# Minibinder design against an alphaproteobacterial acyl carrier protein

## The acidic site and the starting design

This site poses a problem of mixed chemistry. Its helices and loops are rich in aspartate and glutamate, yet exposed methionine, isoleucine and tyrosine side chains sit among the acids. A binder has to answer the negative charge and still cover the greasy patches between. Acyl carrier proteins ferry growing fatty acyl chains, and many of their natural partners recognize this acidic character.

The target is the acyl carrier protein: MTGRTTVIDIANGVREVIEYHLGAAKAGMTEDARLTDLGADSIDLYELVMSLEEKFNINIDDRDAQRLTTVGDTIEFIKSRLS

The starting design is a helical minibinder of 73 residues: SSELLIRYFWYLADDFKKGLVTEEEIIEKFERLPTDKAKEILKHVADVASSPESKRLVEIVREVLAEKAAEAQ

The two are predicted to dock like this:
């Protein structure tokens, strides 16, 4: 199941970026966890999104960035751009 | 994307006006940007930055770019 390995890598990569920018413990990063509840302010969110663009070599516009509410939303968005 | 960079600039200017970030923090943030992204910010905001805070941020981006250019020499 080669696709499952790619999905695991995406989820881990997203959590690493969030941990780096927000300092949140991985134990608290459930898929339902809201980025703002993990400590993100508006500046943090833009820096986080720009780091995701760099890490995954994708383009994220402002409209899409505003829709990234939770850890899970973020993982699913990255998956959709890489599929 | 350019939209993200432009929003990032204006949110920083707003936080600076509110006293939520220091000038030193803003300098450090702009220093971390790749040169091409810092240039992209100026392209879109330099002509429209009218407040003292946004004008100061434009000055900081210019100073950061000058420093990066000097280091490349």
């Amino acid at each position: 199941m080669t696709g499952r390995t790619t999905v695991i890598d995406i989820a881990n990569g997203v959590r690493e970026v969030i941990e780096y920018h927000l300092g949140a413990a991985k134990a608290g990063m459930t898929e339902d966890a809201r980025l703002t509840d993990l400590g993100a302010d508006s500046i943090d969110l833009y820096e986080l999104v720009m780091s995701l663009e760099e890490k995954f070599n994708i383009n994220i516009d402002d409209r899409d960035a505003q829709r990234l509410t939770t850890v899970g939303d973020t993982i699913e968005f990255i998956k959709s751009r890489l599929s | 994307s350019s939209e993200l960079l432009i929003r990032y600039f204006w949110y920083l200017a707003d936080d600076f006006k509110k006293g939520l970030v220091t000038e030193e923090e803003i300098i450090e943030k702009f220093e971390r940007l790749p040169t091409d992204k810092a240039k992209e910010i100026l392209k879109h905001v330099a002509d429209v930055a009218s407040s003292p805070e946004s004008k100061r941020l434009v000055e900081i981006v210019r100073e950061v770019l000058a420093e990066k250019a000097a280091e490349a020499q």

Structures and binding effects here are all computed; they are plausible predictions, not measurements.

In the starting model, binder helix 1 lies over the hydrophobic part of the site. Its L4, L5, Y8, Y11 and L12 cover target residues including I43, Y46, V49 and M50, while R7 pairs with target D62. Binder K29 on helix 2 forms a salt bridge with target E47, and K37 on helix 3 forms one with target E54. The N-terminal S1 hydrogen-bonds to target E53 and I60.

## The N-terminus and helix 2

The first candidate carries S1F. It ranks far worse than the starting design, which stays the current lead. S1 sits in the loop before helix 1, where its backbone hydrogen-bonds to target E53 and its side chain to the backbone of I60. Phenylalanine cannot make that side-chain hydrogen bond, which may contribute, but the variant has no reliable modelled pose, so its new contacts are unknown.

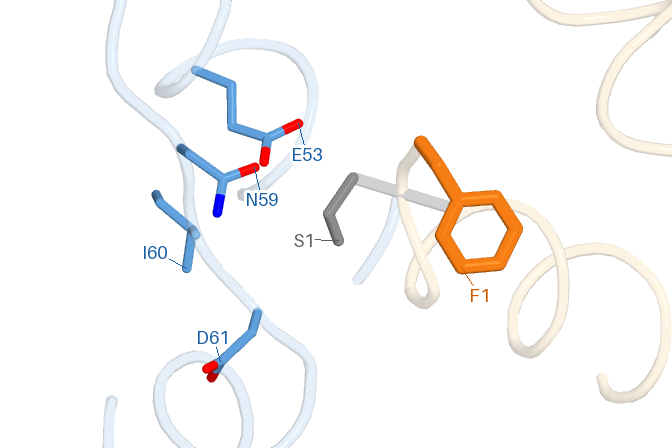
Close-up of S1F laid onto the earlier design's pose, with the old side chain gray, the new one orange and target residues E53, N59, I60 and D61 blue. Dashes in these pictures mark polar contacts in a single prediction; the text goes by what most predictions agree on, which may be fewer bonds.

The next candidate combines E23A/K29R/D36R. It is expected to be a far stronger binder and becomes the current lead. On helix 2, K29 pairs with target E47 alone, whereas R29 pairs with both D44 and E47 and also packs on I43. On helix 3, D36 touches nothing, while R36 forms a salt bridge with target E54. Added positive charge plausibly suits these acids. Position 23 has no steady contact before or after, and the shares of the three mutations cannot be separated here.

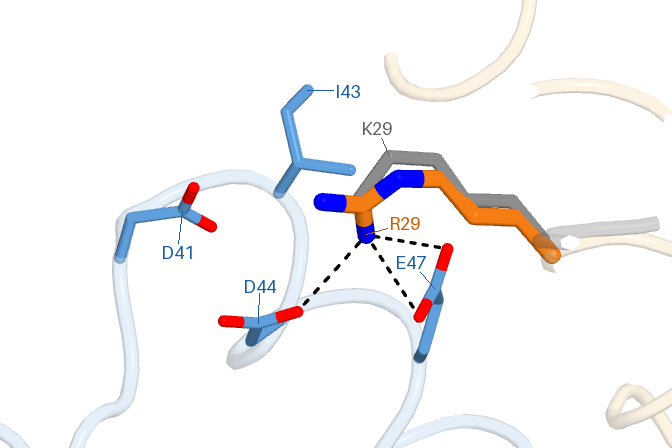
Close-up of K29R, with the old binder laid onto the new pose and target residues D41, I43, D44 and E47 drawn.

S1T/K37R follows, and this pair is predicted to be strongly damaging, so the lead is unchanged. S1 has backbone hydrogen bonds to target E53 and N59 and packs on D61; T1 keeps only the bond to E53. On helix 3, K37 packs on M50 and E53 and pairs with E53, while R37 still packs on M50 and pairs with both E53 and E54. The extra salt bridge does not rescue the candidate. Lost contacts at the N-terminus may matter, but the pair leaves the blame unassigned.

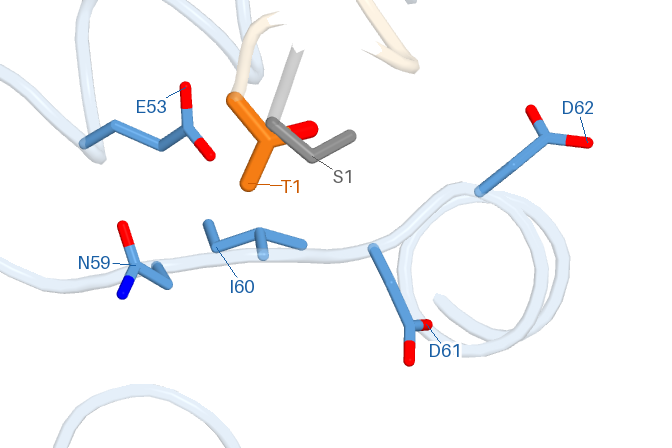
Close-up of S1T, with target residues E53, N59, I60, D61 and D62 drawn.

R29K tests a single position on the current lead. Predicted binding is reduced, and R29 stays. Lysine keeps the salt bridge with target E47 but gives up the one with D44 and the packing on I43 and E47. Both side chains are positive, so charge alone does not separate them; arginine's larger charged group probably serves this cluster of acids better.

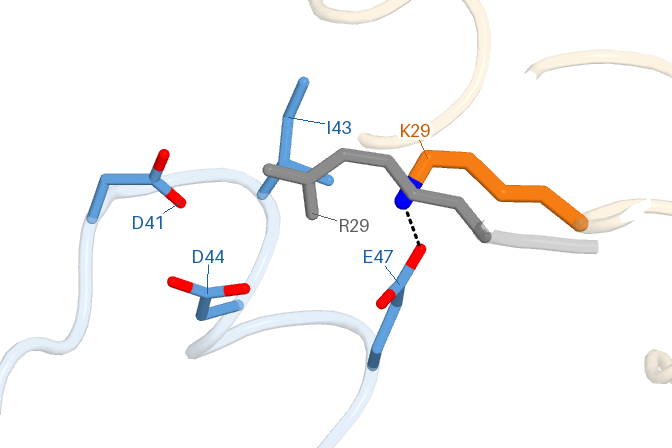
Close-up of R29K, with target residues D41, I43, D44 and E47 drawn.

S1F is now tried on the current lead. It ranks worse, and S1 is retained. The serine's backbone hydrogen bonds to target E53 and N59 disappear, as does its packing on D61, and F1 finds no steady contact in their place. A large, nonpolar ring is probably a poor match for this polar corner.

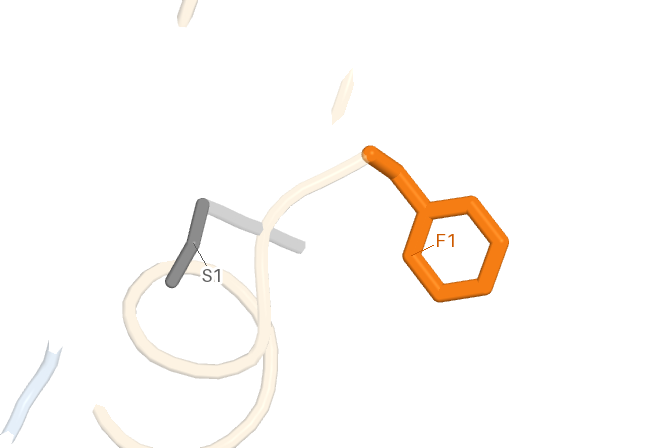
Close-up of S1F, with the old binder laid onto the new pose and no target residue close enough to be drawn.

## Helix 3 and helix 1 around M50

D15V/R36L/K37R changes helix 1 and helix 3 together. The combination is computed to be unfavorable, and the lead stands. Position 15 lies at the edge of the interface, making at most a marginal contact with target I43 in either form. R36 loses its packing and salt bridge with target E54 when it becomes leucine. R37 keeps the salt bridge with E53 and the packing on M50 but no longer packs on E53. Losing a positive charge opposite E54 is a likely cost, though no single mutation is isolated.

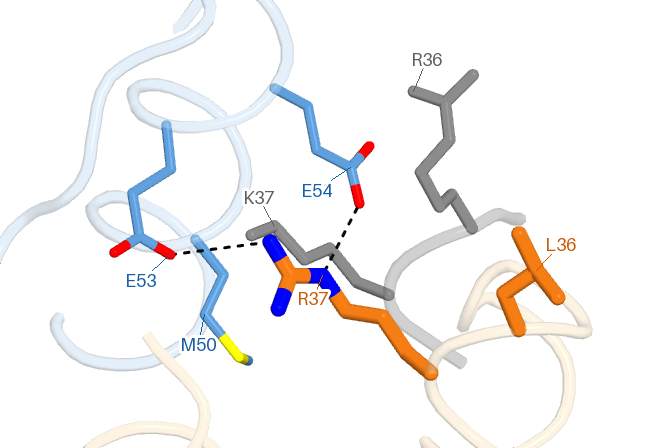
Close-up of K37R and R36L, with target residues M50, E53 and E54 drawn.

L5K, on helix 1, is predicted to be advantageous and is carried forward into the current lead. Both L5 and K5 pack on target M50, so the listed contacts show no gain. Lysine's chain can still cover a methionine, and its positive charge may be welcome so close to the target's acids.

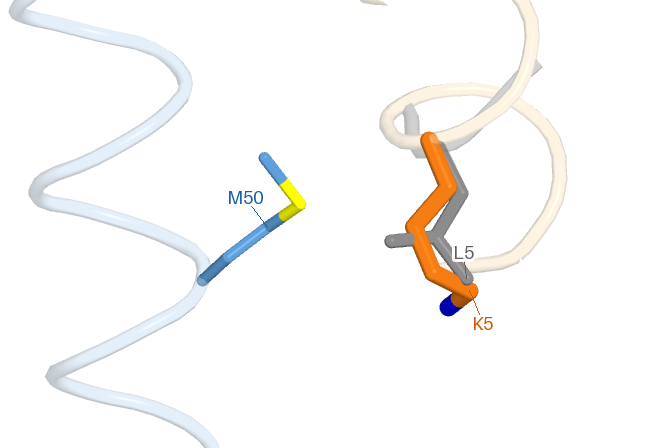
Close-up of L5K, with target residue M50 drawn.

## Helix 2 near Y20, and the flanks

R32Y/R36G alters the end of helix 2 and the start of helix 3. This candidate ranks worse and is dropped. Tyrosine at 32 still packs on target Y20, as the arginine does, but G36 has no side chain with which to hold E54, and the salt bridge there is gone. Both mutations remove positive charge facing an acidic surface, which is a reasonable explanation; which one costs more is unresolved.

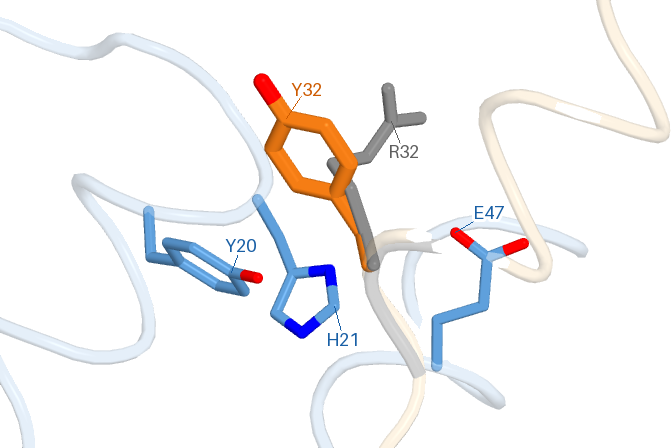
Close-up of R32Y, with target residues Y20, H21 and E47 drawn.

With S1D/K37A, predicted binding is unchanged, and the current lead is kept. D1 retains the backbone hydrogen bond to target E53 and the packing on D61, and its backbone bonds to N59 instead of I60. A37 still packs on M50 but loses the contact with E54 and the salt bridge with E53. Meanwhile, the binder's K5 forms a salt bridge with E53, which may make up for the lost lysine.

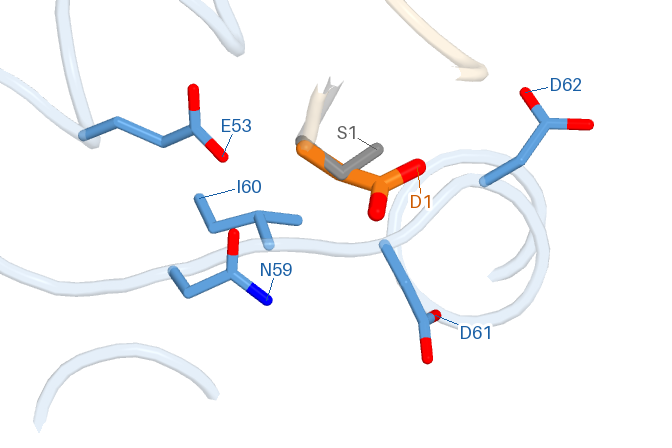
Close-up of S1D, with target residues E53, N59, I60, D61 and D62 drawn.

K37R comes next as a lone mutation. It is expected to be a weaker binder, so K37 remains. Lysine packs on target M50 and E54 and pairs with E53. Arginine packs on M50, pairs with E54 instead, and adds hydrogen bonds to S51 and the backbone of E47. On paper that is a richer set of contacts, and the contacts at this position do not explain the drop. Elsewhere, R29 stops packing on E47 and R32 leaves Y20.

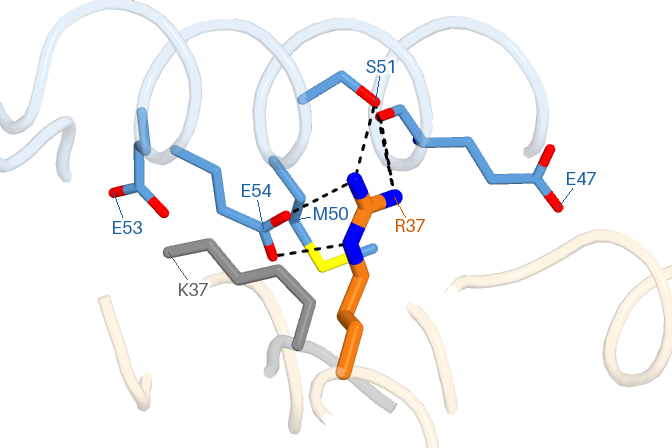
Close-up of K37R, with target residues E47, M50, S51, E53 and E54 drawn.

## The hydrophobic center

L4V/Y8A/R29A trims helix 1 and helix 2 at once. It ranks far worse, and the lead is untouched. In the lead, L4 packs on target Y46 and V49; Y8 covers I43, Y46, E47 and M50 and hydrogen-bonds to E47; R29 pairs with D44 and E47. The smaller side chains give up bulk, and alanine also removes the polar group at 8 and the charge at 29. That is a plausible cause, but the variant has no trustworthy modelled pose and the mutations cannot be judged separately.

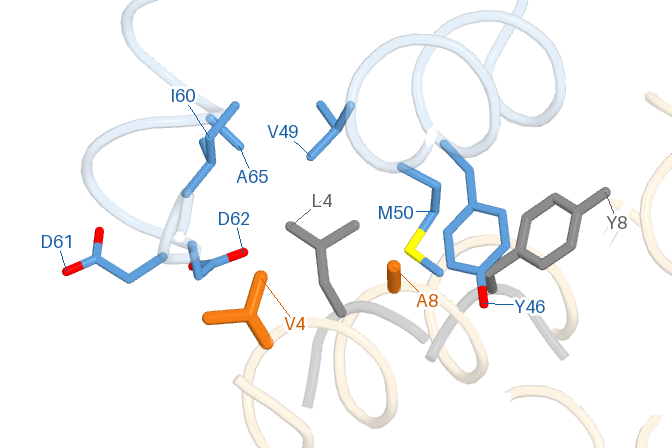
Close-up of L4V and Y8A, with target residues Y46, V49, M50, I60, D61, D62 and A65 drawn.

Y11I/F16L makes two further changes on helix 1. The candidate ranks better and becomes the current lead. Both Y11 and I11 pack on target I43 and Y46, while position 16 has no steady target contact in either form. The contacts therefore don't explain the gain. They show only that an aliphatic side chain can occupy position 11 between these hydrophobic neighbors.

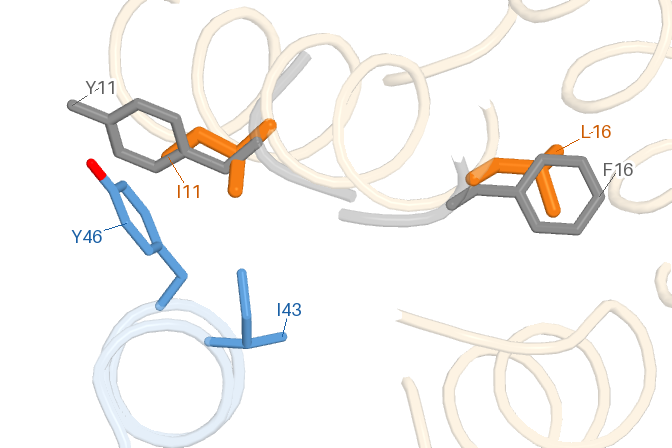
Close-up of Y11I and F16L, with target residues I43 and Y46 drawn.

## Helix 3 and its charges

K37P/D47G pairs a helix 3 mutation with one in a loop. Predicted binding is unchanged, and the lead is retained. P37 keeps the packing on target M50 and E54 but loses the salt bridge with E53. K5 gains a salt bridge with that same glutamate, a possible compensation. Position 47 has no steady target contact before or after.

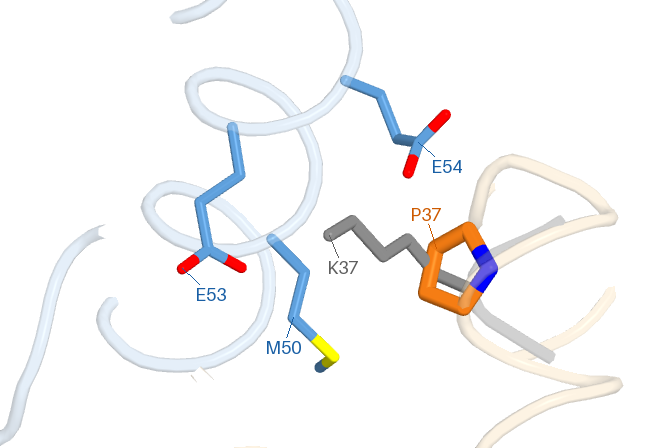
Close-up of K37P, with target residues M50, E53 and E54 drawn.

K43E reverses a charge elsewhere on helix 3. The mutation is predicted to be tolerated, with no real change in rank, and it is not carried forward. Neither lysine nor glutamate has a steady contact with the target, so this position is probably too remote for its charge to matter much.

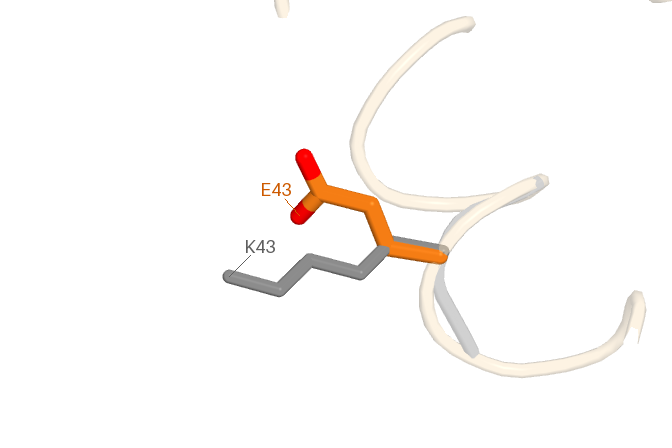
Close-up of K43E, with no target residue close enough to be drawn.

R29K/R36D/K37L is computed to be unfavorable, and the lead holds. R29 now pairs with target D41, D44 and E47; K29 pairs only with E47, though it still packs on I43. D36 has only a marginal contact with E54, having lost the salt bridge, and L37 packs on M50 and E54 without pairing with E53. K5 does pair with E53, but this is not enough. Reduced positive charge against an acidic surface fits the result, without assigning shares.

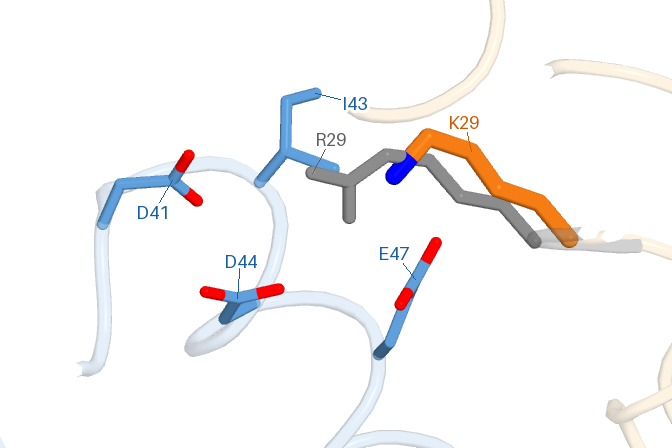
Close-up of R29K, with target residues D41, I43, D44 and E47 drawn.

## Helix 2 and the M50–E54 edge

R29W/E31V/R32W places large aromatic rings on helix 2. It is predicted to be highly damaging, and the lead is unchanged. The tryptophans replace the arginine that pairs with target D41, D44 and E47 and the one that packs on Y20; E31 is only marginally near Y20. Tryptophan cannot supply the lost positive charge, a likely cost, but there is no dependable modelled pose to show what the new side chains do.

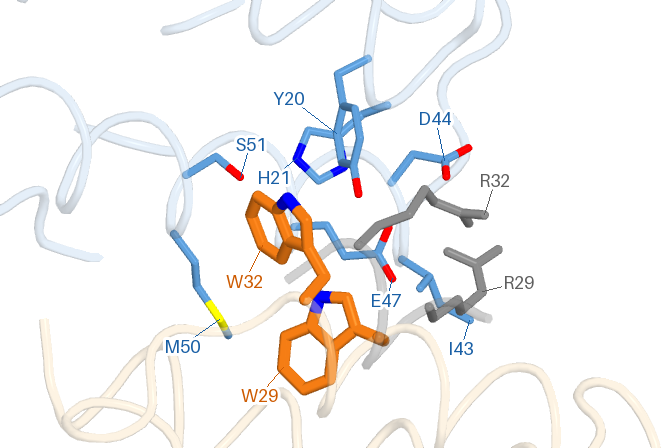
Close-up of R29W and R32W, with target residues Y20, H21, I43, D44, E47, M50 and S51 drawn.

K37R is also tried on the current lead. Here too it ranks worse, and K37 stays. Arginine exchanges the salt bridge with target E53 for one with E54, and gains hydrogen bonds to S51 and the backbone of E47. Away from this position, S1 no longer packs on D61 and R29 loses its salt bridge with D41. Those losses might contribute, but the contacts give no clear reason.

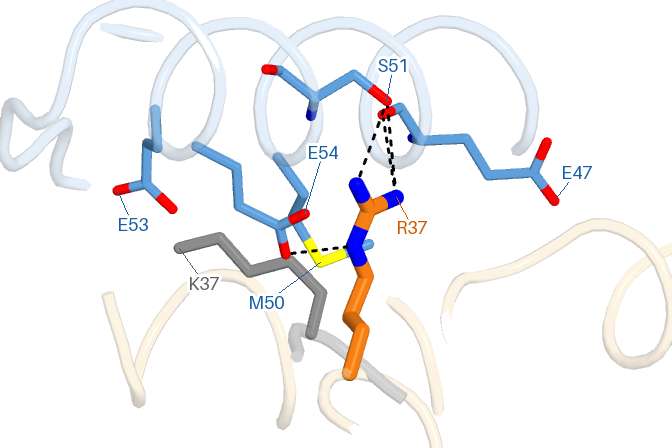
Close-up of K37R, with target residues E47, M50, S51, E53 and E54 drawn.

The best design overall is therefore the starting sequence with L5K/Y11I/F16L/E23A/K29R/D36R, and it is predicted to bind far better than the start: SSELKIRYFWILADDLKKGLVTAEEIIERFERLPTRKAKEILKHVADVASSPESKRLVEIVREVLAEKAAEAQ

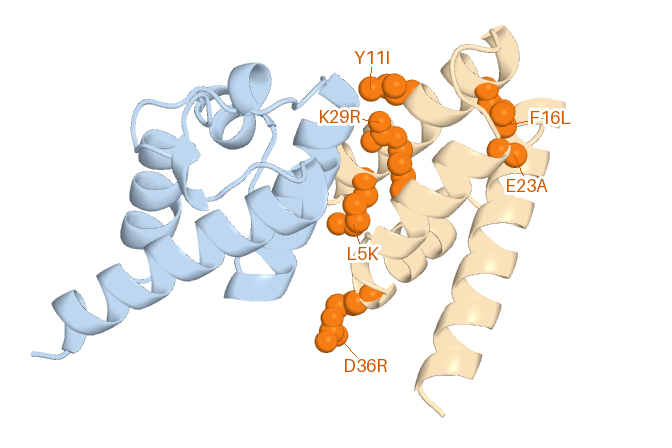
The whole final complex, with the target pale blue, the binder pale orange and the side chains that differ from the start as orange spheres.

## What this target wants from a binder

The predictions favor a binder that covers the target's hydrophobic patch with helix 1 and surrounds it with positive charge. L4, Y8, I11 and L12 provide the cover over I43, Y46 and M50. Trimming L4 and Y8 is disfavored, though only in a combination that also removes R29. Isoleucine at 11 is favored together with F16L, so its own share is unknown.

Position 29 has the clearest charge preference: arginine beats lysine when that change is made alone, and it engages the acids at D41, D44 and E47. Lysine at 5 is favored over leucine, also in isolation. Arginine at 36 pairs with E54, and every candidate that replaces it ranks worse, but always alongside other mutations. R7 pairs with D62 and is never varied, so its importance is untested.

Position 37 teaches caution. Lysine is favored over arginine in direct comparisons, yet alanine and proline are tolerated in combinations, so the charge there does not look essential. More contacts in a model do not guarantee a better prediction.

At the N-terminus, a small polar residue is the safer choice. Phenylalanine is disfavored, aspartate is tolerated alongside K37A, and the threonine result is clouded by K37R. The things to avoid are a bulky nonpolar group at position 1, loss of positive charge facing the acids, and, more tentatively, tryptophans on helix 2.